# Designing a nanobody against a Bradyrhizobium oxidoreductase

The target was an SDR family NAD(P)-dependent oxidoreductase from Bradyrhizobium, and the sequence used may represent only one domain of it. The binding site centered on a helix that presented acidic side chains alongside an aromatic ring and small alanines, with loop and strand residues at its edges. The binder was a nanobody of 115 residues. All structures and binding effects described here were computed, and none was measured.

Target sequence: MNDRFKDKVIIVTGAGNGIGAAAARRFHGEGAIVVLNGRREFKLAEVGAELGTDRCMIRSGDVSIAEDVESLVANVVQRFGRIDILVN

Starting nanobody: EVQLVESGGGLVQAGESLRLSCAASGSISSAQLVGWYRQPPGKQREGVAAIAKDDSRFYAESVKGRFAISKANAKNTVYLQMNSLRPEDTAVYYCKVRKSRKSYWGQGTQVTVSS

Co-folded model of the target and the binder:
């Protein structure tokens, strides 16, 4: 069960609130590397502290802005080498 | 158990600055999150600023560019520098430390900003 998403790199948008935060917790608990993305960086920091430092990355930004999306993708690929799933 | 004591609150005029301090009874260097929250009159408590274990800093949008969080691990102290204060910043400010999967809160310090 904790292997379901092992080694998968999952970007969760809106990860600072209810549904997005719940999805991030679930993927992380099932072995994923979870990238927490959203506009409210303080909320992302709270979710990240709950998950701990392993297999977690925080990248605040607005996915409607092209520069933010480009930066998000570049940093995730630089750190983890891949992106497997994007959850909106 | 970690005890937290805030200080530095007071009454100031809009546009002025304050610096809050939070003294912890134990080490904060290993905390997953240290930060400041505030409760405006008649409203729910809200996050203001935080430092994660990797020293990354995060802010609420309403304070970004005006407030700066810092910490001194050797002194077990967290600071909040509040510049360009506005009446809507009026609140009780609370220090929080999340450590060992537990959250510890201070008793709060009042900040009142008059227009």
């Amino acid at each position: 069960m904790n292997d379901r998403f092992k080694d998968k790199v999952i970007i969760v948008t809106g990860a600072g609130n209810g549904i997005g935060a719940a999805a991030a917790r679930r993927f992380h608990g099932e072995g994923a590397i979870v990238v927490l993305n959203g506009r409210r960086e303080f909320k992302l920091a709270e979710v990240g502290a709950e998950l701990g430092t392993d297999r977690c990355m925080i990248r605040s930004g607005d996915v409607s802005i092209a520069e933010d999306v480009e930066s998000l993708v570049a940093n995730v690929v630089q750190r983890f080498g891949r992106i497997d799933i994007l959850v909106n | 158990e970690v005890q937290l004591v805030e200080s530095g609150g007071g009454l100031v005029q809009a546009g002025e600055s304050l610096r809050l301090s939070c003294a912890a009874s134990g080490s904060i260097s290993s905390a997953q999150l240290v930060g400041w929250y505030r409760q405006p009159p008649g409203k729910q408590r809200e996050g203001v600023a935080a430092i994660a274990k990797d020293d990354s800093r995060f802010y609420a949008e309403s304070v970004k560019g005006r407030f700066a969080i810092s910490k001194a691990n050797a002194k077990n102290t967290v600071y909040l520098q509040m510049n360009s204060l506005r009446p809507e910043d009026t609140a009780v400010y609370y220090c929080k430390v999340r450590k060992s999967r537990k959250s510890y809160w201070g008793q709060g310090t009042q900040v009142t900003v008059s227009s």

Residues are numbered sequentially along each chain, without an antibody numbering scheme. In the starting model, the binder's CDR1 residues Q32 and L33 rested on target A49. Binder Y37, in the framework, lay against target F42 and E46 and hydrogen-bonded to the latter. In CDR2, A50 touched target F42, F58 covered target E41, A45 and I58, and Y59 made a backbone hydrogen bond to target E41. That glutamate also formed a salt bridge with the binder's framework residue K64.

Each design made one substitution in the parent sequence, meaning the best nanobody up to that point, and was compared with it.

## Design 1: L33N

L33N put a polar amide in place of the CDR1 leucine that rested on target A49. The design was predicted to bind far more weakly and was set aside. No reliable pose emerged, so its contacts could not be read. Asparagine is probably a poor partner for an alanine methyl group, which offers no hydrogen bonds to replace those it makes with water.

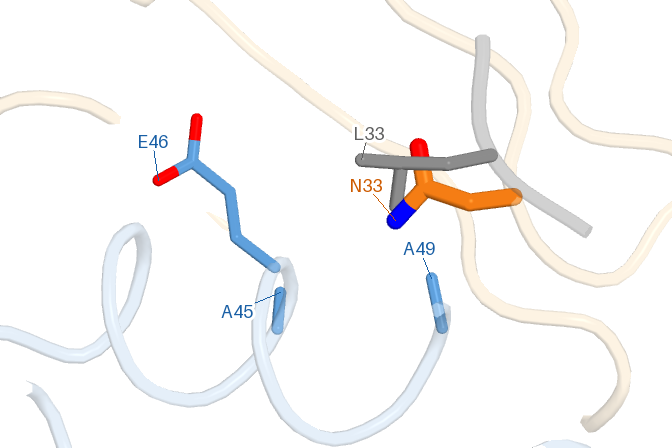
L33N near target A45, E46 and A49, with the old side chain in gray, the new one in orange and target residues in blue. These views use one predicted model apiece and draw its polar contacts as dashes; the discussion ignores those that don't recur across predictions.

## Design 2: L33F

L33F exchanged the same leucine, with its contact to target A49, for an aromatic residue. Predicted binding was about the same, and leucine stayed. The ring reached target F42, A45 and E46 as well as A49. A large nonpolar side chain thus seemed acceptable here, although wider contact brought no advantage.

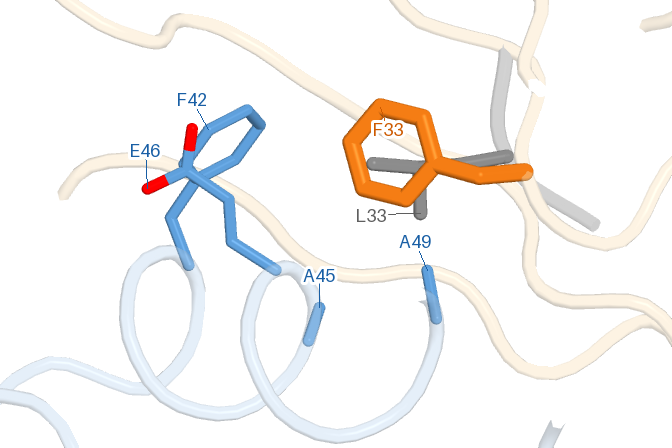
L33F with target F42, A45, E46 and A49.

## Design 3: Y59R

Y59R replaced the CDR2 tyrosine whose backbone hydrogen-bonded to target E41. The substitution was predicted to diminish binding and was not kept. Arginine only grazed target E41 and F42, and the hydrogen bond disappeared, although binder F58 gained contact with F42. Since any residue has a backbone, the tyrosine side chain may have mattered by holding that backbone in position.

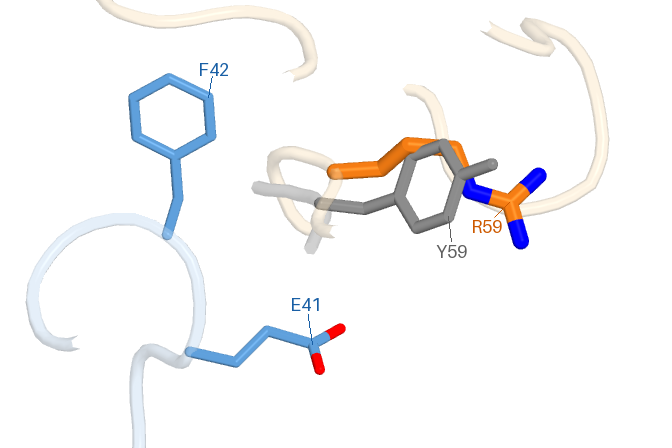
Y59R beside target E41 and F42.

## Design 4: R57T

R57T shortened a CDR2 residue that made only glancing contact with target E41. This nanobody was predicted to bind more tightly and became the parent sequence. Threonine was just as peripheral, but binder L33 now also touched target A45. The direct contacts did not explain the result. Threonine suits extended backbone conformations, so it may have steadied the segment carrying binder F58 and Y59.

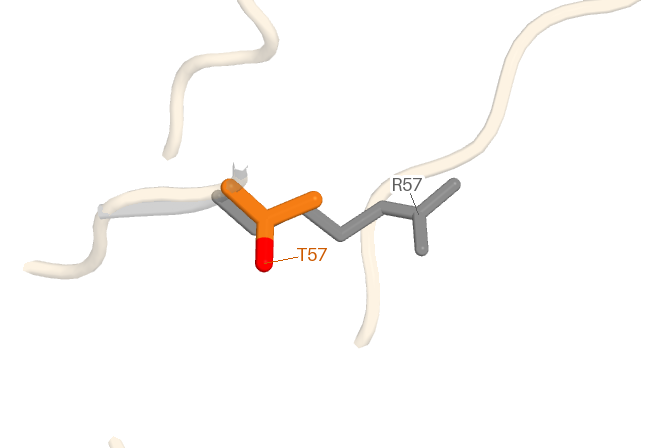
The R57T substitution, with no target residue near enough to be drawn.

## Design 5: L33I

Binder L33 now lay against target A45 and A49, and L33I replaced it with its isomer. The result was a large predicted loss, so leucine was retained. Isoleucine touched both alanines, but binder Q32 lost target A49, and binder K53 lost a contact the parent made with target T53. Isoleucine branches at the beta carbon, next to the backbone, and bulk there may have disturbed the seating of neighboring residues.

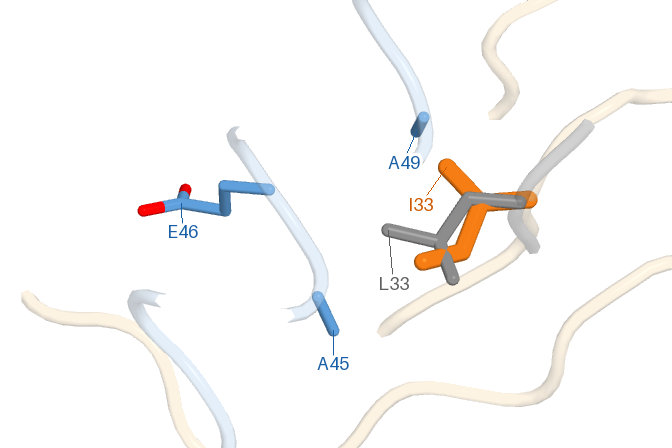
L33I facing target A45, E46 and A49.

## Design 6: L33V

L33V placed a shorter, beta-branched residue where leucine met target A45 and A49. It was expected to be a much weaker binder and was discarded. The pose shifted, leaving valine on target A49 and E50. Binder Q32 moved from target A49 to E50, F58 traded target E41 for A49, and K53 left target T53. Even a new salt bridge between binder K96 and target E46 did not compensate. As with isoleucine, nonpolar character alone appeared insufficient without a suitable shape.

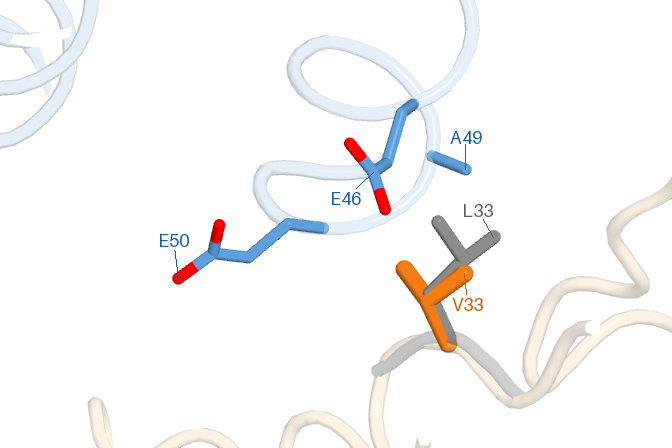
L33V with target E46, A49 and E50, the old binder laid onto the new pose.

## Design 7: F58Y

F58Y added a hydroxyl group to the CDR2 ring that covered target E41, A45 and I58. Predicted binding was essentially unchanged, and the parent sequence stood. Tyrosine kept the same partners, suggesting that the ring did the work and the hydroxyl was merely accommodated.

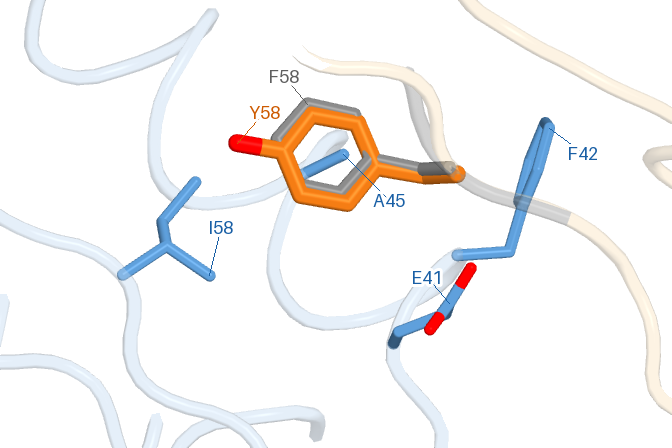
F58Y among target E41, F42, A45 and I58.

## Design 8: Q32Y

Q32Y introduced an aromatic ring at the CDR1 glutamine that touched target A49. The design was predicted to bind more weakly and was dropped. Tyrosine kept A49 and extended to target G52 and T53, so lost contact was not the explanation. Its bulk may have been awkward at this edge of the site.

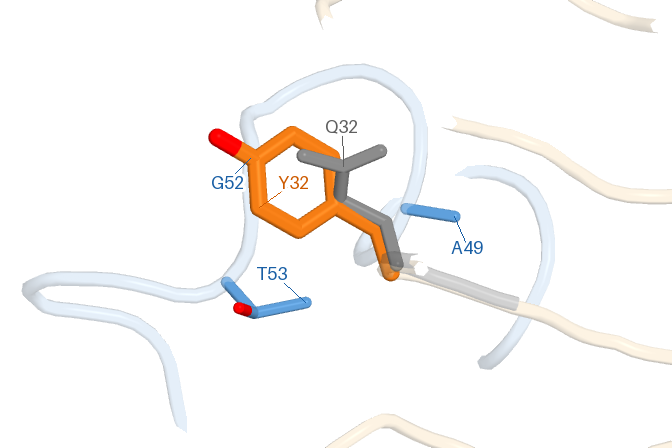
Q32Y next to target A49, G52 and T53.

## Design 9: R98K

R98K swapped one basic residue for another in CDR3, where arginine only brushed target A49 and E50. A predicted loss followed, and arginine remained. Lysine made the same marginal contacts, which left the difference unexplained. Keeping a positive charge near target E50 was evidently not enough.

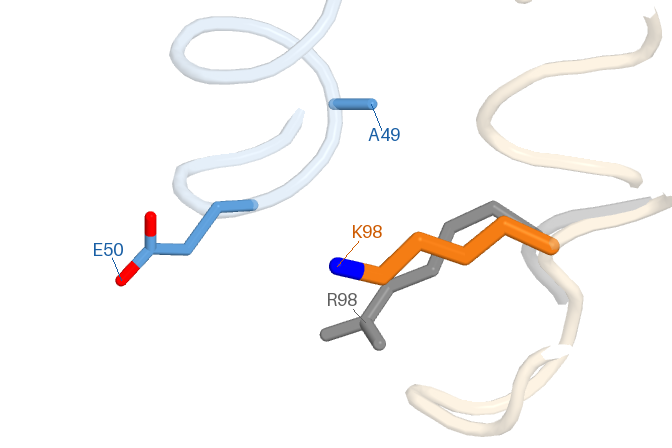
R98K near target A49 and E50.

## Design 10: Q32D

Q32D replaced the glutamine on target A49 with a shorter, acidic residue. It made little difference to predicted binding and was not carried forward. Aspartate preserved the A49 contact. Taken with Q32Y, this suggested that the position tolerated modest polar side chains, even a negative one, more readily than a large ring.

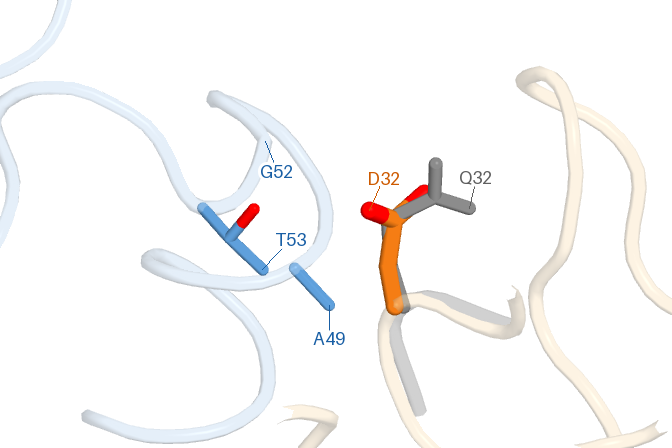
Q32D alongside target A49, G52 and T53.

## Design 11: F58I

F58I put an aliphatic side chain in place of the ring spanning target E41, A45 and I58. The substitution was predicted to diminish binding sharply, and phenylalanine was kept. The new isoleucine touched target E41, F42 and A45 but no longer reached the target's I58. Binder L33 lost target A45, K53 lost target T53, and Y59 lost its hydrogen bond to target E41, while binder K96 gained a salt bridge to target E46. Because tyrosine had been tolerated, a broad, flat ring was probably needed to bridge the helix and the adjacent strand.

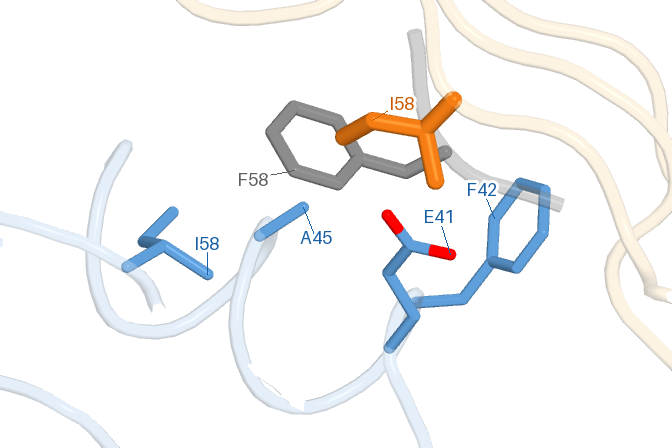
Binder substitution F58I with target E41, F42, A45 and I58.

## Design 12: L33S

L33S substituted a small polar residue for the leucine on target A45 and A49. This design was predicted to bind much more weakly and was not adopted. Serine scarcely reached A49, and binder Q32 lost that residue too, although binder R98 moved against it. Across the variants tried, position 33 appeared to need a sizable nonpolar side chain without beta branching.

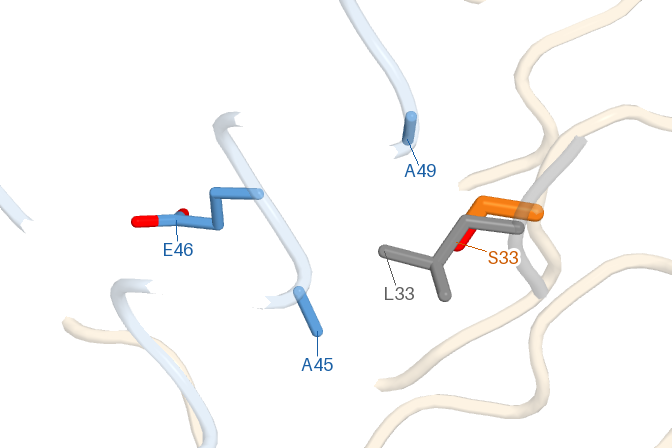
L33S opposite target A45, E46 and A49.

## Design 13: R98Y

R98Y placed an aromatic residue where the CDR3 arginine skimmed target A49 and E50. The change was predicted to boost binding, and it joined R57T in the parent sequence. Tyrosine settled against both target residues, while binder K53 lost its firm contact with target T53. The ring probably covered the alanine methyl and the glutamate's nonpolar stem better than flexible arginine or lysine could.

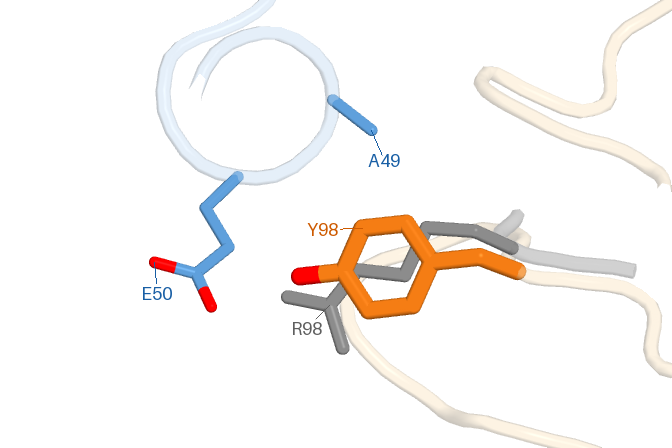
R98Y with target A49 and E50.

## Design 14: A52L

A52L enlarged a CDR2 alanine that had no consistent contact with the target. It gave a predicted gain and was added to the parent sequence. Leucine reached target A45 and A49, while binder L33 gave up A45. Binder D54 gained contact with target T53, and binder E61 came close to the like-charged target E41. Alanines leave room on a helix surface, and filling it with nonpolar bulk probably outweighed any repulsion between the glutamates.

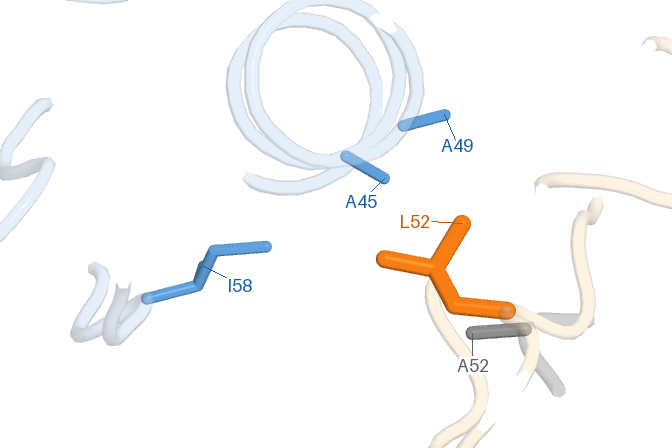
A52L near target A45, A49 and I58.

## Design 15: K53A

K53A trimmed a CDR2 lysine that by now barely reached target T53. The design was expected to bind about as well as its parent, which was retained. Alanine remained marginal to T53, and binder L33 lost a contact with target E46. The lysine's length and charge apparently contributed little in this setting.

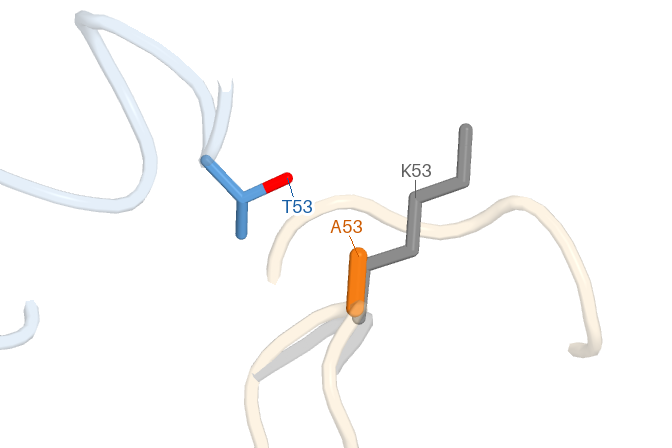
K53A beside target T53.

## Design 16: A50L

A50L enlarged the CDR2 alanine that lay against target F42. A large predicted loss resulted, so alanine stayed. Leucine still touched F42, but binder Q32 lost target A49, Y59 lost its hydrogen bond to target E41, and binder E61 drew away from E41. Unlike position 52, this position was already in contact, so extra bulk probably wedged the surfaces apart.

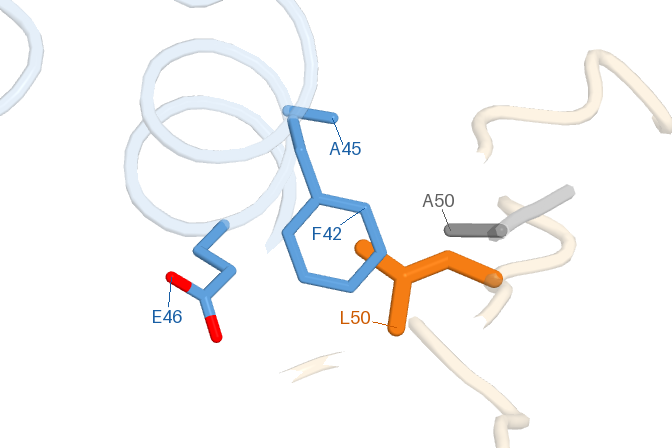
A50L facing target F42, A45 and E46.

## Design 17: K96R

K96R replaced a CDR3 lysine that made only faint contact with target E46. Predicted binding was effectively level with the parent sequence, and lysine was kept. Arginine formed a salt bridge to E46, but the cost of shedding water and ordering a flexible side chain may have offset the attraction.

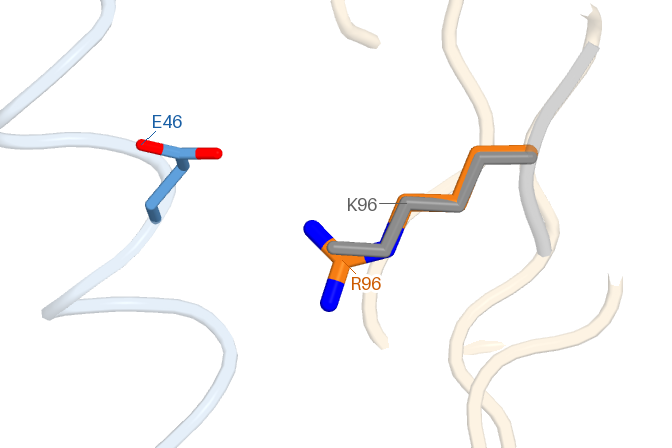
K96R with target E46.

## The resulting nanobody

The best nanobody was design 14, which carried R57T, R98Y and A52L. It was predicted to bind far more tightly than the starting sequence, and its interface was modelled with confidence.

Final sequence: EVQLVESGGGLVQAGESLRLSCAASGSISSAQLVGWYRQPPGKQREGVAAILKDDSTFYAESVKGRFAISKANAKNTVYLQMNSLRPEDTAVYYCKVYKSRKSYWGQGTQVTVSS

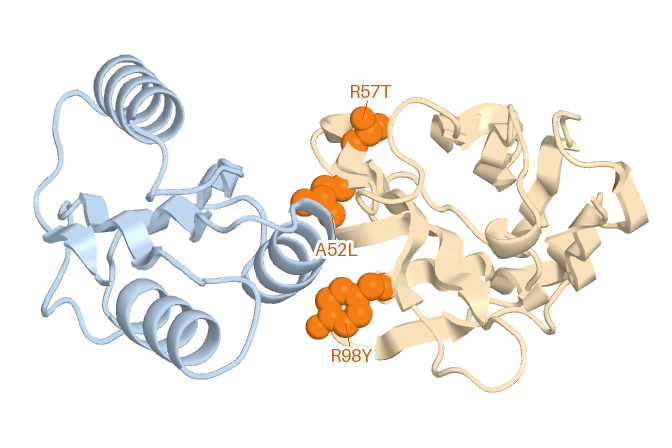
The whole final complex, with the target in pale blue, the binder in pale orange and side chains that differ from the start as orange spheres.

## What the predictions favor at this site

The predictions favored well-fitted nonpolar cover for the target helix, especially A45 and A49. Binder position 33 needed leucine or phenylalanine, position 52 benefited from leucine, and position 98 did best with tyrosine against target A49. Position 58 needed an aromatic ring spanning target E41, A45 and I58, whereas position 50, opposite target F42, did better staying small.

Polar contacts complemented this packing. Binder Y59 was favored over arginine and kept its backbone hydrogen bond to target E41. Binder Y37, on target F42 and E46, and K64, paired with target E41, also featured in the final interface, though neither was varied. At the margins, threonine was preferred to arginine at binder position 57, and glutamine or aspartate served at position 32.

The changes to avoid were polar or beta-branched residues at binder position 33, loss of the ring at 58, and added bulk at 32 or 50. Although the helix was acidic, none of the basic residues introduced gave a predicted gain, even when a salt bridge formed. Matching the shape of its nonpolar surface was the more productive route in these models.